User: The target is a DUF1652 domain-containing protein: MFPLLQLCQIVESGFYPLSCTCTVNPDGSLRVTIIDPESGRVKLLITGVSTATLTSVRETANFIGELRTELKAGRRAFAG
The starting antibody Fv is: VH: QVQLQESGPGLVKPSETLSLTCTVSGFSINDYLWHWVRQAPGKGLEWLGVIYGKEYTNYNTPFTSRLTISVDTSKNQFSLKLSSVTAADTAVYYCARGGGSTLVHWGQGTLVTVSS VL: EIVLTQSPDFQSVTPKEKVTITCRASQSVGKHLHWYQQKPDQSPKLLIKHISQLMSGIPSRFSGSGSGTDFTLTINSLEAEDAATYYCQQYNGLSITFGQGTKLEIK

A model of the two together, with the target as the first chain:
């Protein structure tokens, strides 16, 4: 089980070359914002992401992979 | 050079609604996070809230009952409405473009005075 | 809410001297700690993002450092044009907060 700040750092690293901001809400859920670093354009915004299943490197990598799939599909925003 | 411009009445009566609009050029309003920040004369910066398209808004806790931020895509604008104002709401109001967790571009600011 | 406390509130400074401004967060803010400069009658300007990354066009005499809850803005050789109010800002949650500001004046 990760400290939540460490989890956010891992998630933020998963989208190079895009910029990712991952923050922890007061209720322990995540907000993930993925931005084109050149233009500042928002590529994906997700709020309210539960961390209940993000307890290992593998599970976190799977979550990052799911978000990469959503980026390829062209979704711009949704709630987790 | 200036790509964000606040506009609205400079004087608002107590108990009424303060209404401001930020006109954005050079950027599509639906592509970025947009913020409102205010600064009372001689005081520090106070964040009011953020909007992203029609999908997401979030307001600073003291303002949740009085503040509405909205987008007008056809005019490429976003707006602030703050109800039930008092003298404590007198401030320079800034709109700003978000860069993830930063505020990368700021408007010039517009002073709104709450007075009879 | 994450409270940011800056120190000092005010400093009168001689040109060419080193200036250090601190920002203490009530909780860890990760990398989401940023610095702004506001000159009189102007909008704030983003100087440093993510603790230590200078924005384009910002002189190299400005630097940022820190981690966790303790952060520092340094001006290594103060110039007259640096007279301004400086704010730290965080966004490691639902709400943005700013420090109360540090006003620098030239002696």
């Amino acid at each position: 089980m990760f400290p939540l700040l460490q989890l956010c750092q891992i998630v933020e690293s998963g989208f190079y070359p895009l910029s990712c901001t991952c923050t922890v809400n007061p209720d322990g859920s995540l907000r993930v914002t993925i931005i084109d670093p050149e233009s500042g354009r928002v590529k994906l915004l997700i709020t309210g992401v539960s961390t209940a299943t993000l307890t290992s490197v593998r599970e976190t990598a799977n979550f990052i992979g799911e978000l990469r799939t959503e980026l390829k599909a062209g979704r711009r925003a949704f709630a987790g | 050079q200036v790509q964000l411009q606040e506009s609205g009445p400079g004087l608002v009566k107590p108990s009424e609604t303060l209404s401001l609009t930020c006109t954005v050029s050079g950027f599509s309003i639906n592509d970025y996070l947009w913020h409102w920040v205010r600064q009372a004369p001689g005081k520090g910066l106070e964040w009011l809230g953020v909007i992203y398209g029609k999908e997401y808004t979030n307001y600073n806790t003291p303002f949740t009952s009085r503040l509405t931020i909205s987008v007008d895509t056809s005019k490429n604008q976003f707006s602030l409405k703050l109800s039930s104002v008092t003298a404590a709401d007198t401030a320079v109001y800034y709109c700003a473009r978000g860069g993830g967790s930063t505020l990368v571009h700021w408007g010039q600011g517009t002073l709104v005075t709450v007075s009879s | 809410e994450i409270v940011l406390t800056q120190s000092p509130d005010f400093q009168s400074v001689t040109p060419k001297e080193k200036v250090t401004i601190t920002c203490r967060a009530s909780q860890s803010v990760g990398k989401h700690l940023h610095w702004y400069q506001q000159k009189p009658d102007q909008s704030p300007k983003l100087l440093i993002k993510h603790i230590s990354q200078l924005m384009s066009g910002i002189p190299s005499r400005f630097s940022g450092s820190g981690s966790g809850t303790d952060f520092t803005l340094t001006i290594n050789s103060l110039e007259a044009e640096d007279a301004a109010t400086y704010y730290c800002q965080q966004y490691n949650g639902l709400s943005i907060t700013f420090g109360q500001g540090t006003k620098l004046e030239i002696k």
Where do they meet?

Advisor: All structures and binding effects here are computed predictions, with no experiment behind them. H: and L: mark the binder's heavy and light chains, target residues have no prefix, and numbering is sequential along each chain.

The heavy chain sits against the target loop around S39 to V42, where H:D31 forms a salt bridge with R41, and reaches strand residues L45 and T47. The light chain meets E12 on a helix, T21, T23 and R31 on strands, and P26 in a loop. Each trial is compared with the template, meaning the best design so far.

User: What does H:Y52D do?

Advisor: It scores far below the starting design. In CDR-H2, H:Y52 rests against V42 and L45 and hydrogen bonds to R76. The variant cannot be placed reliably, so its contacts are unknown, but a short, charged aspartate is probably a poor cover for those hydrophobic side chains.

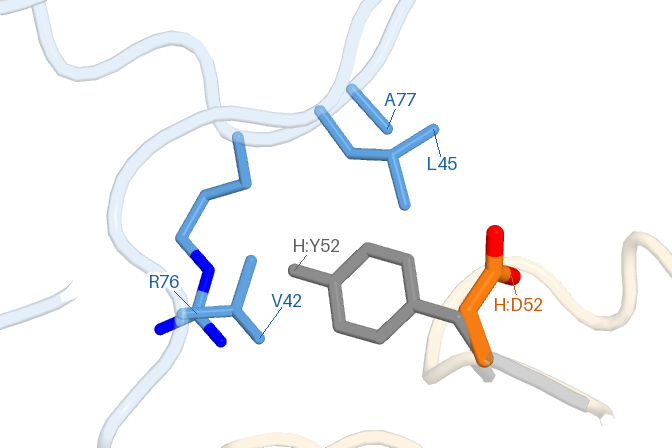
H:Y52D is overlaid on the earlier pose near V42, L45, R76 and A77, with the old side chain gray, the new one orange and target residues blue. These views use one predicted model apiece and draw its polar contacts as dashes; only those that persist from model to model count as bonds in the text.

User: And H:G99Y?

Advisor: This scores above the starting design and becomes the template. The CDR-H3 glycine only grazes I35, whereas tyrosine lies along P37, S39 and G40 and hydrogen bonds to the backbone of E38 and S39. Elsewhere, H:R97 gains a hydrogen bond to the S39 backbone, and H:Y56 reaches F78. A broad ring with a polar tip appears to suit this loop's accessible backbone.

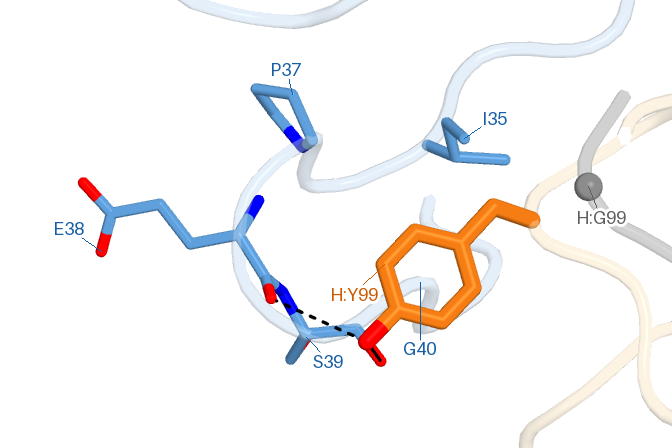
H:G99Y is shown with I35 and P37 to G40.

User: How does L:L94H fare?

Advisor: It scores below the template. Leucine in CDR-L3 touches both N25 and P26, while histidine keeps only P26. That lost packing may be the cost in this setting, even though H:Y52 gains contact with R76.

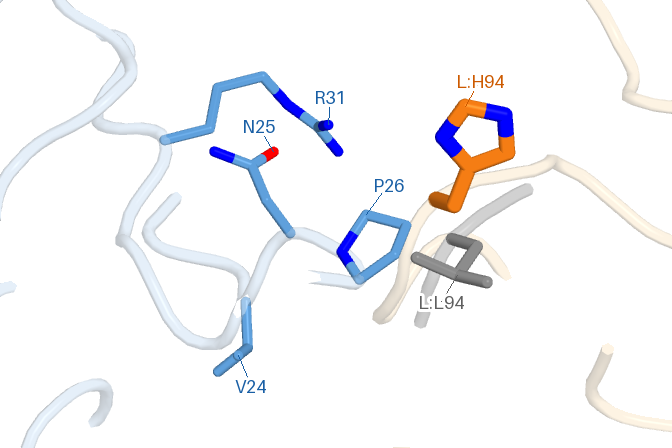
L:L94H is shown beside V24, N25, P26 and R31.

User: What about H:N58R?

Advisor: The variant scores below the template. The CDR-H2 asparagine just brushes R31, but the longer arginine presses against it, bringing positive charges together. Repulsion plausibly outweighs the added packing. L:L94 also loses its contact with N25.

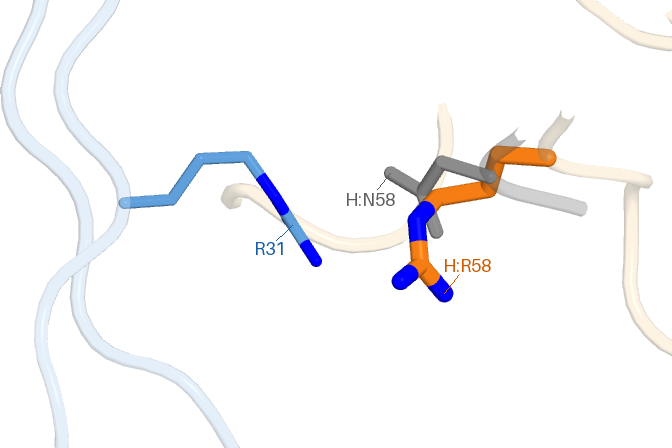
H:N58R is shown next to R31.

User: What happens with H:Y99N?

Advisor: It scores below the template. Asparagine keeps contact with G40 but gives up tyrosine's packing against P37 and S39 and its hydrogen bonds to the loop backbone. A small polar group seems unable to stand in for the ring.

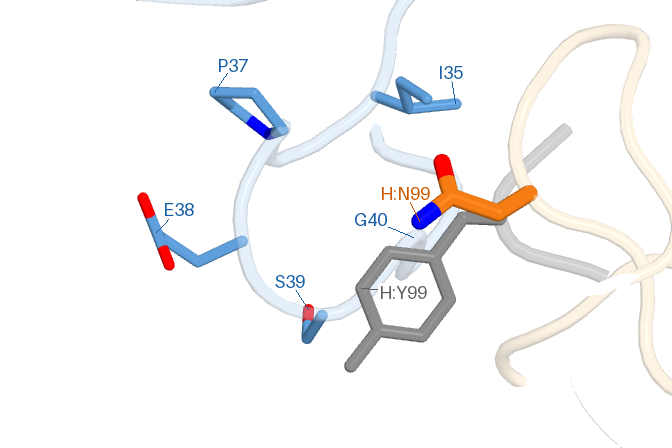
H:Y99N is shown against I35 and P37 to G40.

User: And H:E55R + H:Y99N + L:Y91D?

Advisor: Together they score below the template. H:R55 lacks the glutamate's contact with F78, and L:D91 lacks the tyrosine's hydrogen bond to R31. H:N99 touches G40 and bonds to the P37 backbone, but covers less of the loop than tyrosine. Since H:Y99N alone also scores lower, the effects of the other replacements remain unclear.

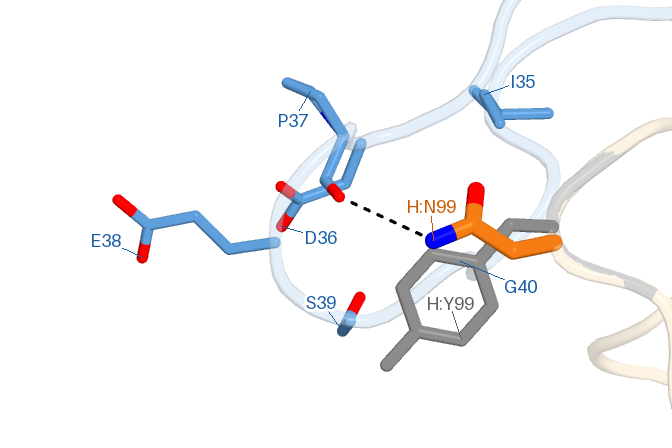
H:Y99N from this combination is shown with I35 to G40.

User: What comes of H:K54E + H:Y99R + L:L94M?

Advisor: This set scores far below the template. Neither residue at H:54 has a lasting target contact, and L:M94 preserves the packing against N25 and P26. H:R99 trades tyrosine's broad coverage for contact with G40 and a bond to the P37 backbone. H:R97 also loses S39, and H:E55 and H:Y56 lose F78. The contacts point toward H:Y99R, though the trial does not isolate it.

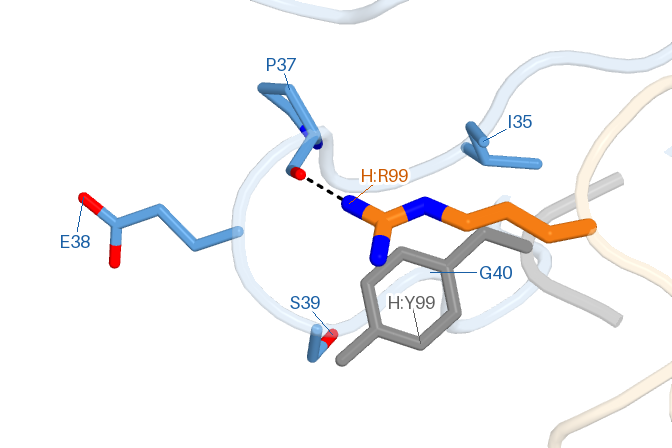
H:Y99R is shown near I35 and P37 to G40.

User: What does H:G100N do?

Advisor: It scores far below the template. This CDR-H3 glycine lightly touches I35, and the variant has no dependable pose to interpret. There may be too little room for a side chain, or the loop may need a backbone shape that glycine adopts more easily.

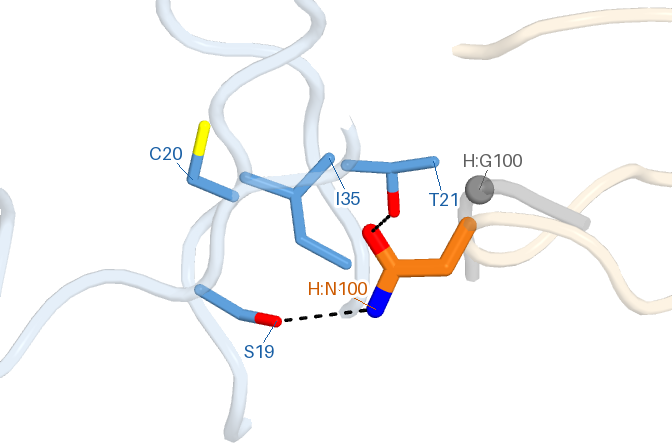
H:G100N is shown with S19, C20, T21 and I35.

User: How about H:Y99D + L:M55V + L:Y91D?

Advisor: The combination scores far below the template. H:D99 only skims I35 and G40, without tyrosine's backbone hydrogen bonds. L:D91 sits at the fringe of T21, T23 and R31 and loses the hydrogen bond to R31, while L:55 has no stable target contact before or after. The F78 contacts and the bond from H:R97 to S39 also disappear. A looser hold on the loop is a likely contributor, but the effects are mixed together.

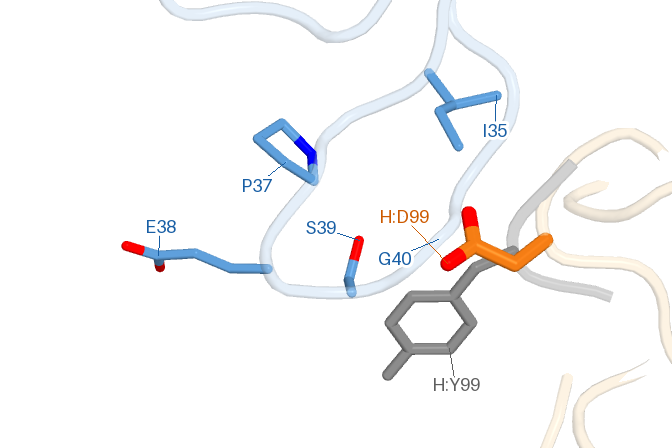
H:Y99D from this combination is shown with I35 and P37 to G40.

User: And H:N30W + H:Y99L + L:H32L?

Advisor: That scores far below the template. Beforehand, H:N30 grazes R76, H:Y99 bonds to the loop backbone, and L:H32 bonds to E12 while touching T21. Leucine side chains cannot make those hydrogen bonds, and tryptophan adds considerable bulk. Any of these could matter, as the variant's placement is too uncertain to show new contacts.

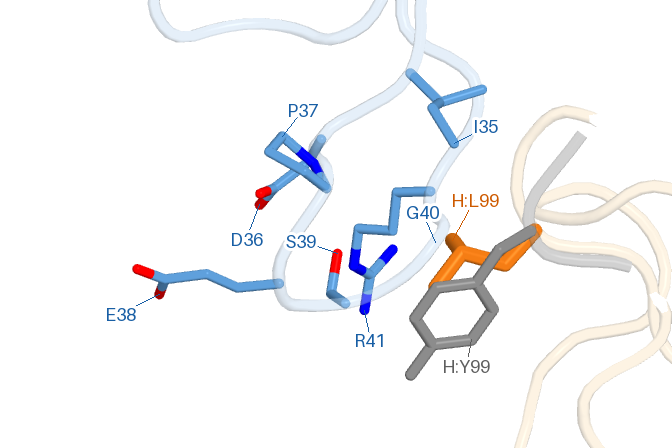
H:Y99L is overlaid on the earlier pose beside I35 to R41.

User: What does H:Y99D do alone?

Advisor: It scores far below the template. Tyrosine's packing and hydrogen bonds along the loop give way to a faint touch on I35. H:Y56 also loses its bond to R31 and its contact with F78, and new backbone contacts made by H:Y32 and L:H32 do not compensate. Aspartate is probably too short, and its charge may be unwelcome near E38 and the backbone carbonyls.

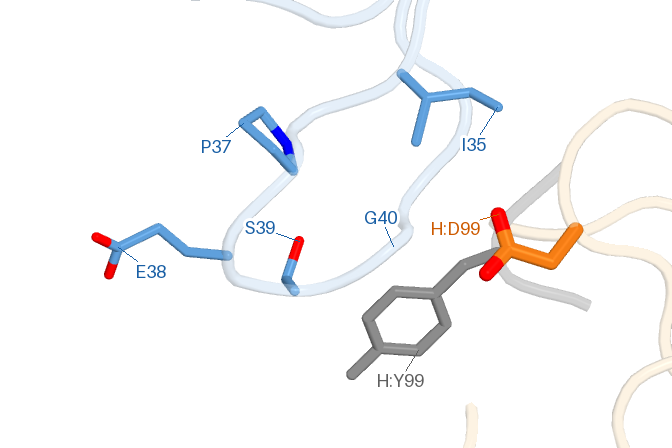
H:Y99D is shown beside I35 and P37 to G40.

User: What about H:Y56G + H:R97S + L:H32P?

Advisor: These score far below the template. H:Y56 normally lies against R31, L45 and F78 and hydrogen bonds to R31, while H:R97 bonds to the S39 backbone and L:H32 to E12. The replacements remove all those side chains, and proline may also distort CDR-L1. No trustworthy pose emerges, and the blame cannot be divided.

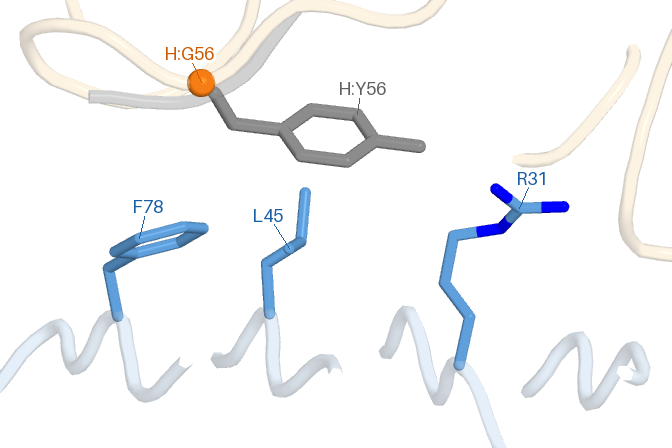
H:Y56G is overlaid on the earlier pose with R31, L45 and F78.

User: How does H:D31Y fare?

Advisor: It scores far below the template. The CDR-H1 aspartate forms salt bridges with R41 and R76. Tyrosine still touches both arginines and keeps the main-chain hydrogen bond with V42, but it has no charge to pair with them. H:Y56 also loses F78. This suggests that negative charge matters more here than bulk.

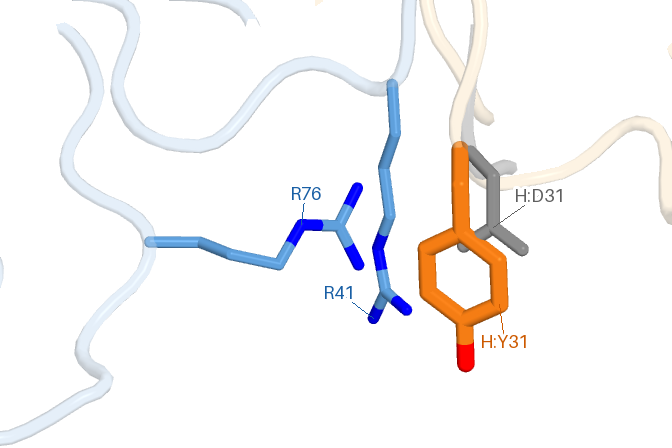
H:D31Y is shown with R41 and R76.

User: And L:K31E?

Advisor: The variant scores far below the template. This CDR-L1 lysine forms a salt bridge with E12 in the starting design, though it only brushes E12 in the template. Glutamate makes no lasting contact, and L:H32 loses T21. Such small changes hardly explain the drop, but repulsion from E12 could act without direct contact.

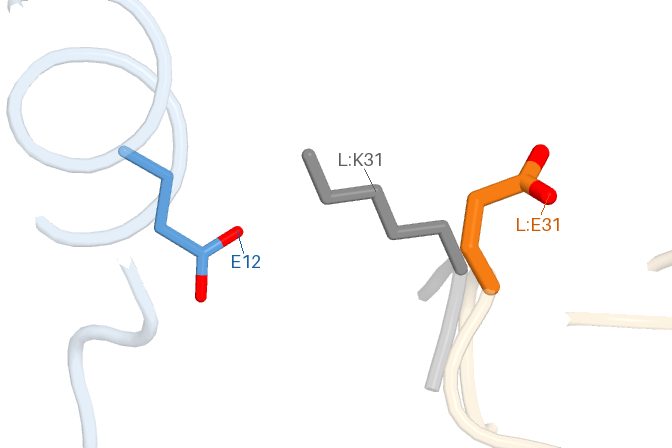
L:K31E is shown near E12.

User: What happens with H:Y99H?

Advisor: It scores below the template. Histidine retains contact with G40 and a bond to the S39 backbone, but misses P37 and the E38 backbone. The bond from H:R97 to S39 and the F78 contacts go too. The smaller ring seems to do only part of tyrosine's job.

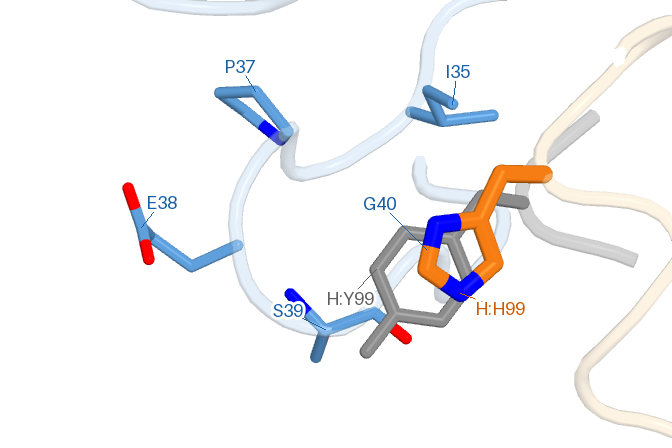
H:Y99H is shown against I35 and P37 to G40.

User: What does L:G30R do?

Advisor: It scores above the template and is carried forward with H:G99Y. Glycine makes no stable contact, whereas arginine extends from CDR-L1 to L5 and Q9 on the target helix, forms a salt bridge with E12 and hydrogen bonds to the C22 backbone. Its length and positive charge appear well matched to this patch, although H:D31 loses its salt bridge with R76.

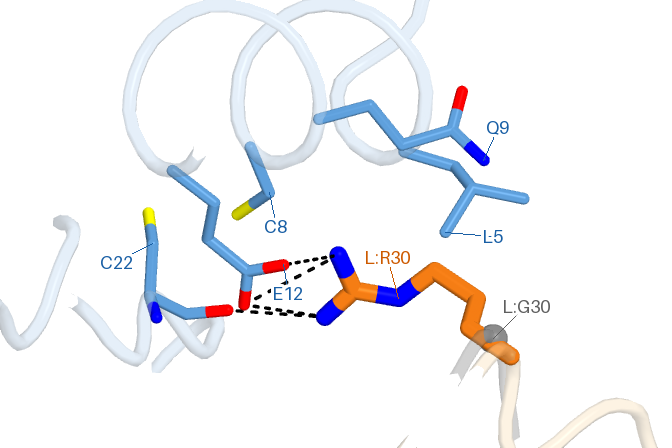
L:G30R is shown with L5, C8, Q9, E12 and C22.

User: How does H:Y99D fare on this template?

Advisor: It again scores far below the template. Tyrosine spans P37 to G40 and bonds to the backbone, while aspartate scarcely reaches I35 and G40. Packing against F78 is lost, as is that of H:L33 against V42. The new light-chain contacts apparently cannot replace the hold on this loop.

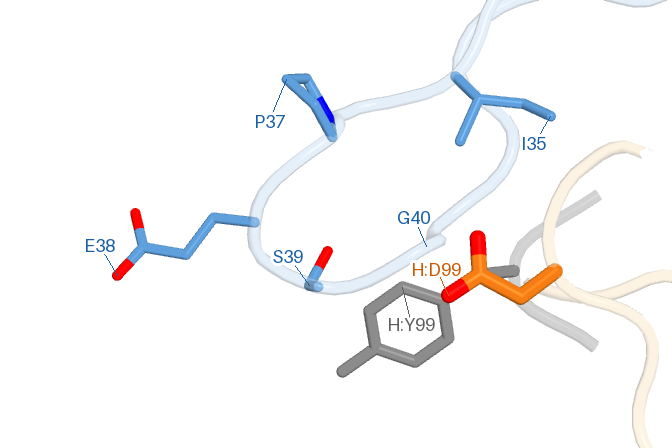
H:Y99D is shown with I35 and loop residues P37 to G40.

User: And H:E55R + L:Y91D + L:L94H?

Advisor: This combination scores above the template, and all three replacements are kept. H:R55 touches F78, as the glutamate does. L:D91 gives up tyrosine's hydrogen bond to R31 and only grazes T21 and T23. L:H94 loses N25 but keeps P26, and its backbone now hydrogen bonds to R31.

An aspartate near R31 might be electrostatically favorable, but no salt bridge appears, and the contacts do not clearly explain the gain. No single replacement can take credit. L:L94H alone scores lower on an earlier template, so context may matter.

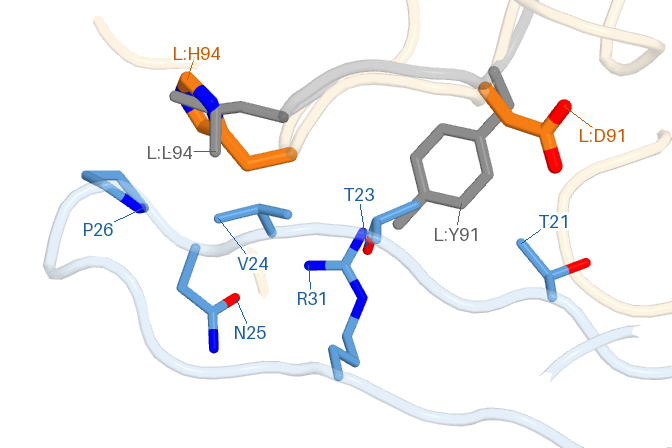
L:L94H and L:Y91D are shown with T21, T23 to P26, and R31.

User: Which design is best overall, and what does this target want?

Advisor: The best carries H:E55R + H:G99Y + L:G30R + L:Y91D + L:L94H. It scores far above the start and has a confidently predicted interface. Its sequence is: VH: QVQLQESGPGLVKPSETLSLTCTVSGFSINDYLWHWVRQAPGKGLEWLGVIYGKRYTNYNTPFTSRLTISVDTSKNQFSLKLSSVTAADTAVYYCARGYGSTLVHWGQGTLVTVSS VL: EIVLTQSPDFQSVTPKEKVTITCRASQSVRKHLHWYQQKPDQSPKLLIKHISQLMSGIPSRFSGSGSGTDFTLTINSLEAEDAATYYCQQDNGHSITFGQGTKLEIK

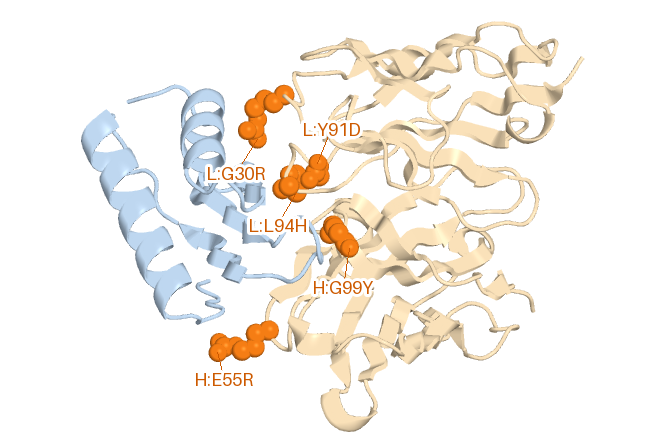
The whole final complex is shown with the target pale blue, the binder pale orange and side chains that differ from the start as orange spheres.

The predictions favor tyrosine at H:99 to cover the P37 to G40 loop and bond to its backbone, a long positive side chain at L:30 to reach E12, and an acidic one at H:31 to pair with R41 and R76. They also favor keeping tyrosine at H:52 against V42 and L45, and glycine at H:100. H:Y56, H:R97 and L:H32 supply further modeled hydrogen bonds, though none is tested alone, and H:R55, L:D91 and L:H94 are supported only as a set.

They disfavor aspartate at H:52 or H:99, smaller substitutes for H:Y99, and like charges facing each other, such as glutamate at L:31 near E12 or arginine at H:58 beside R31.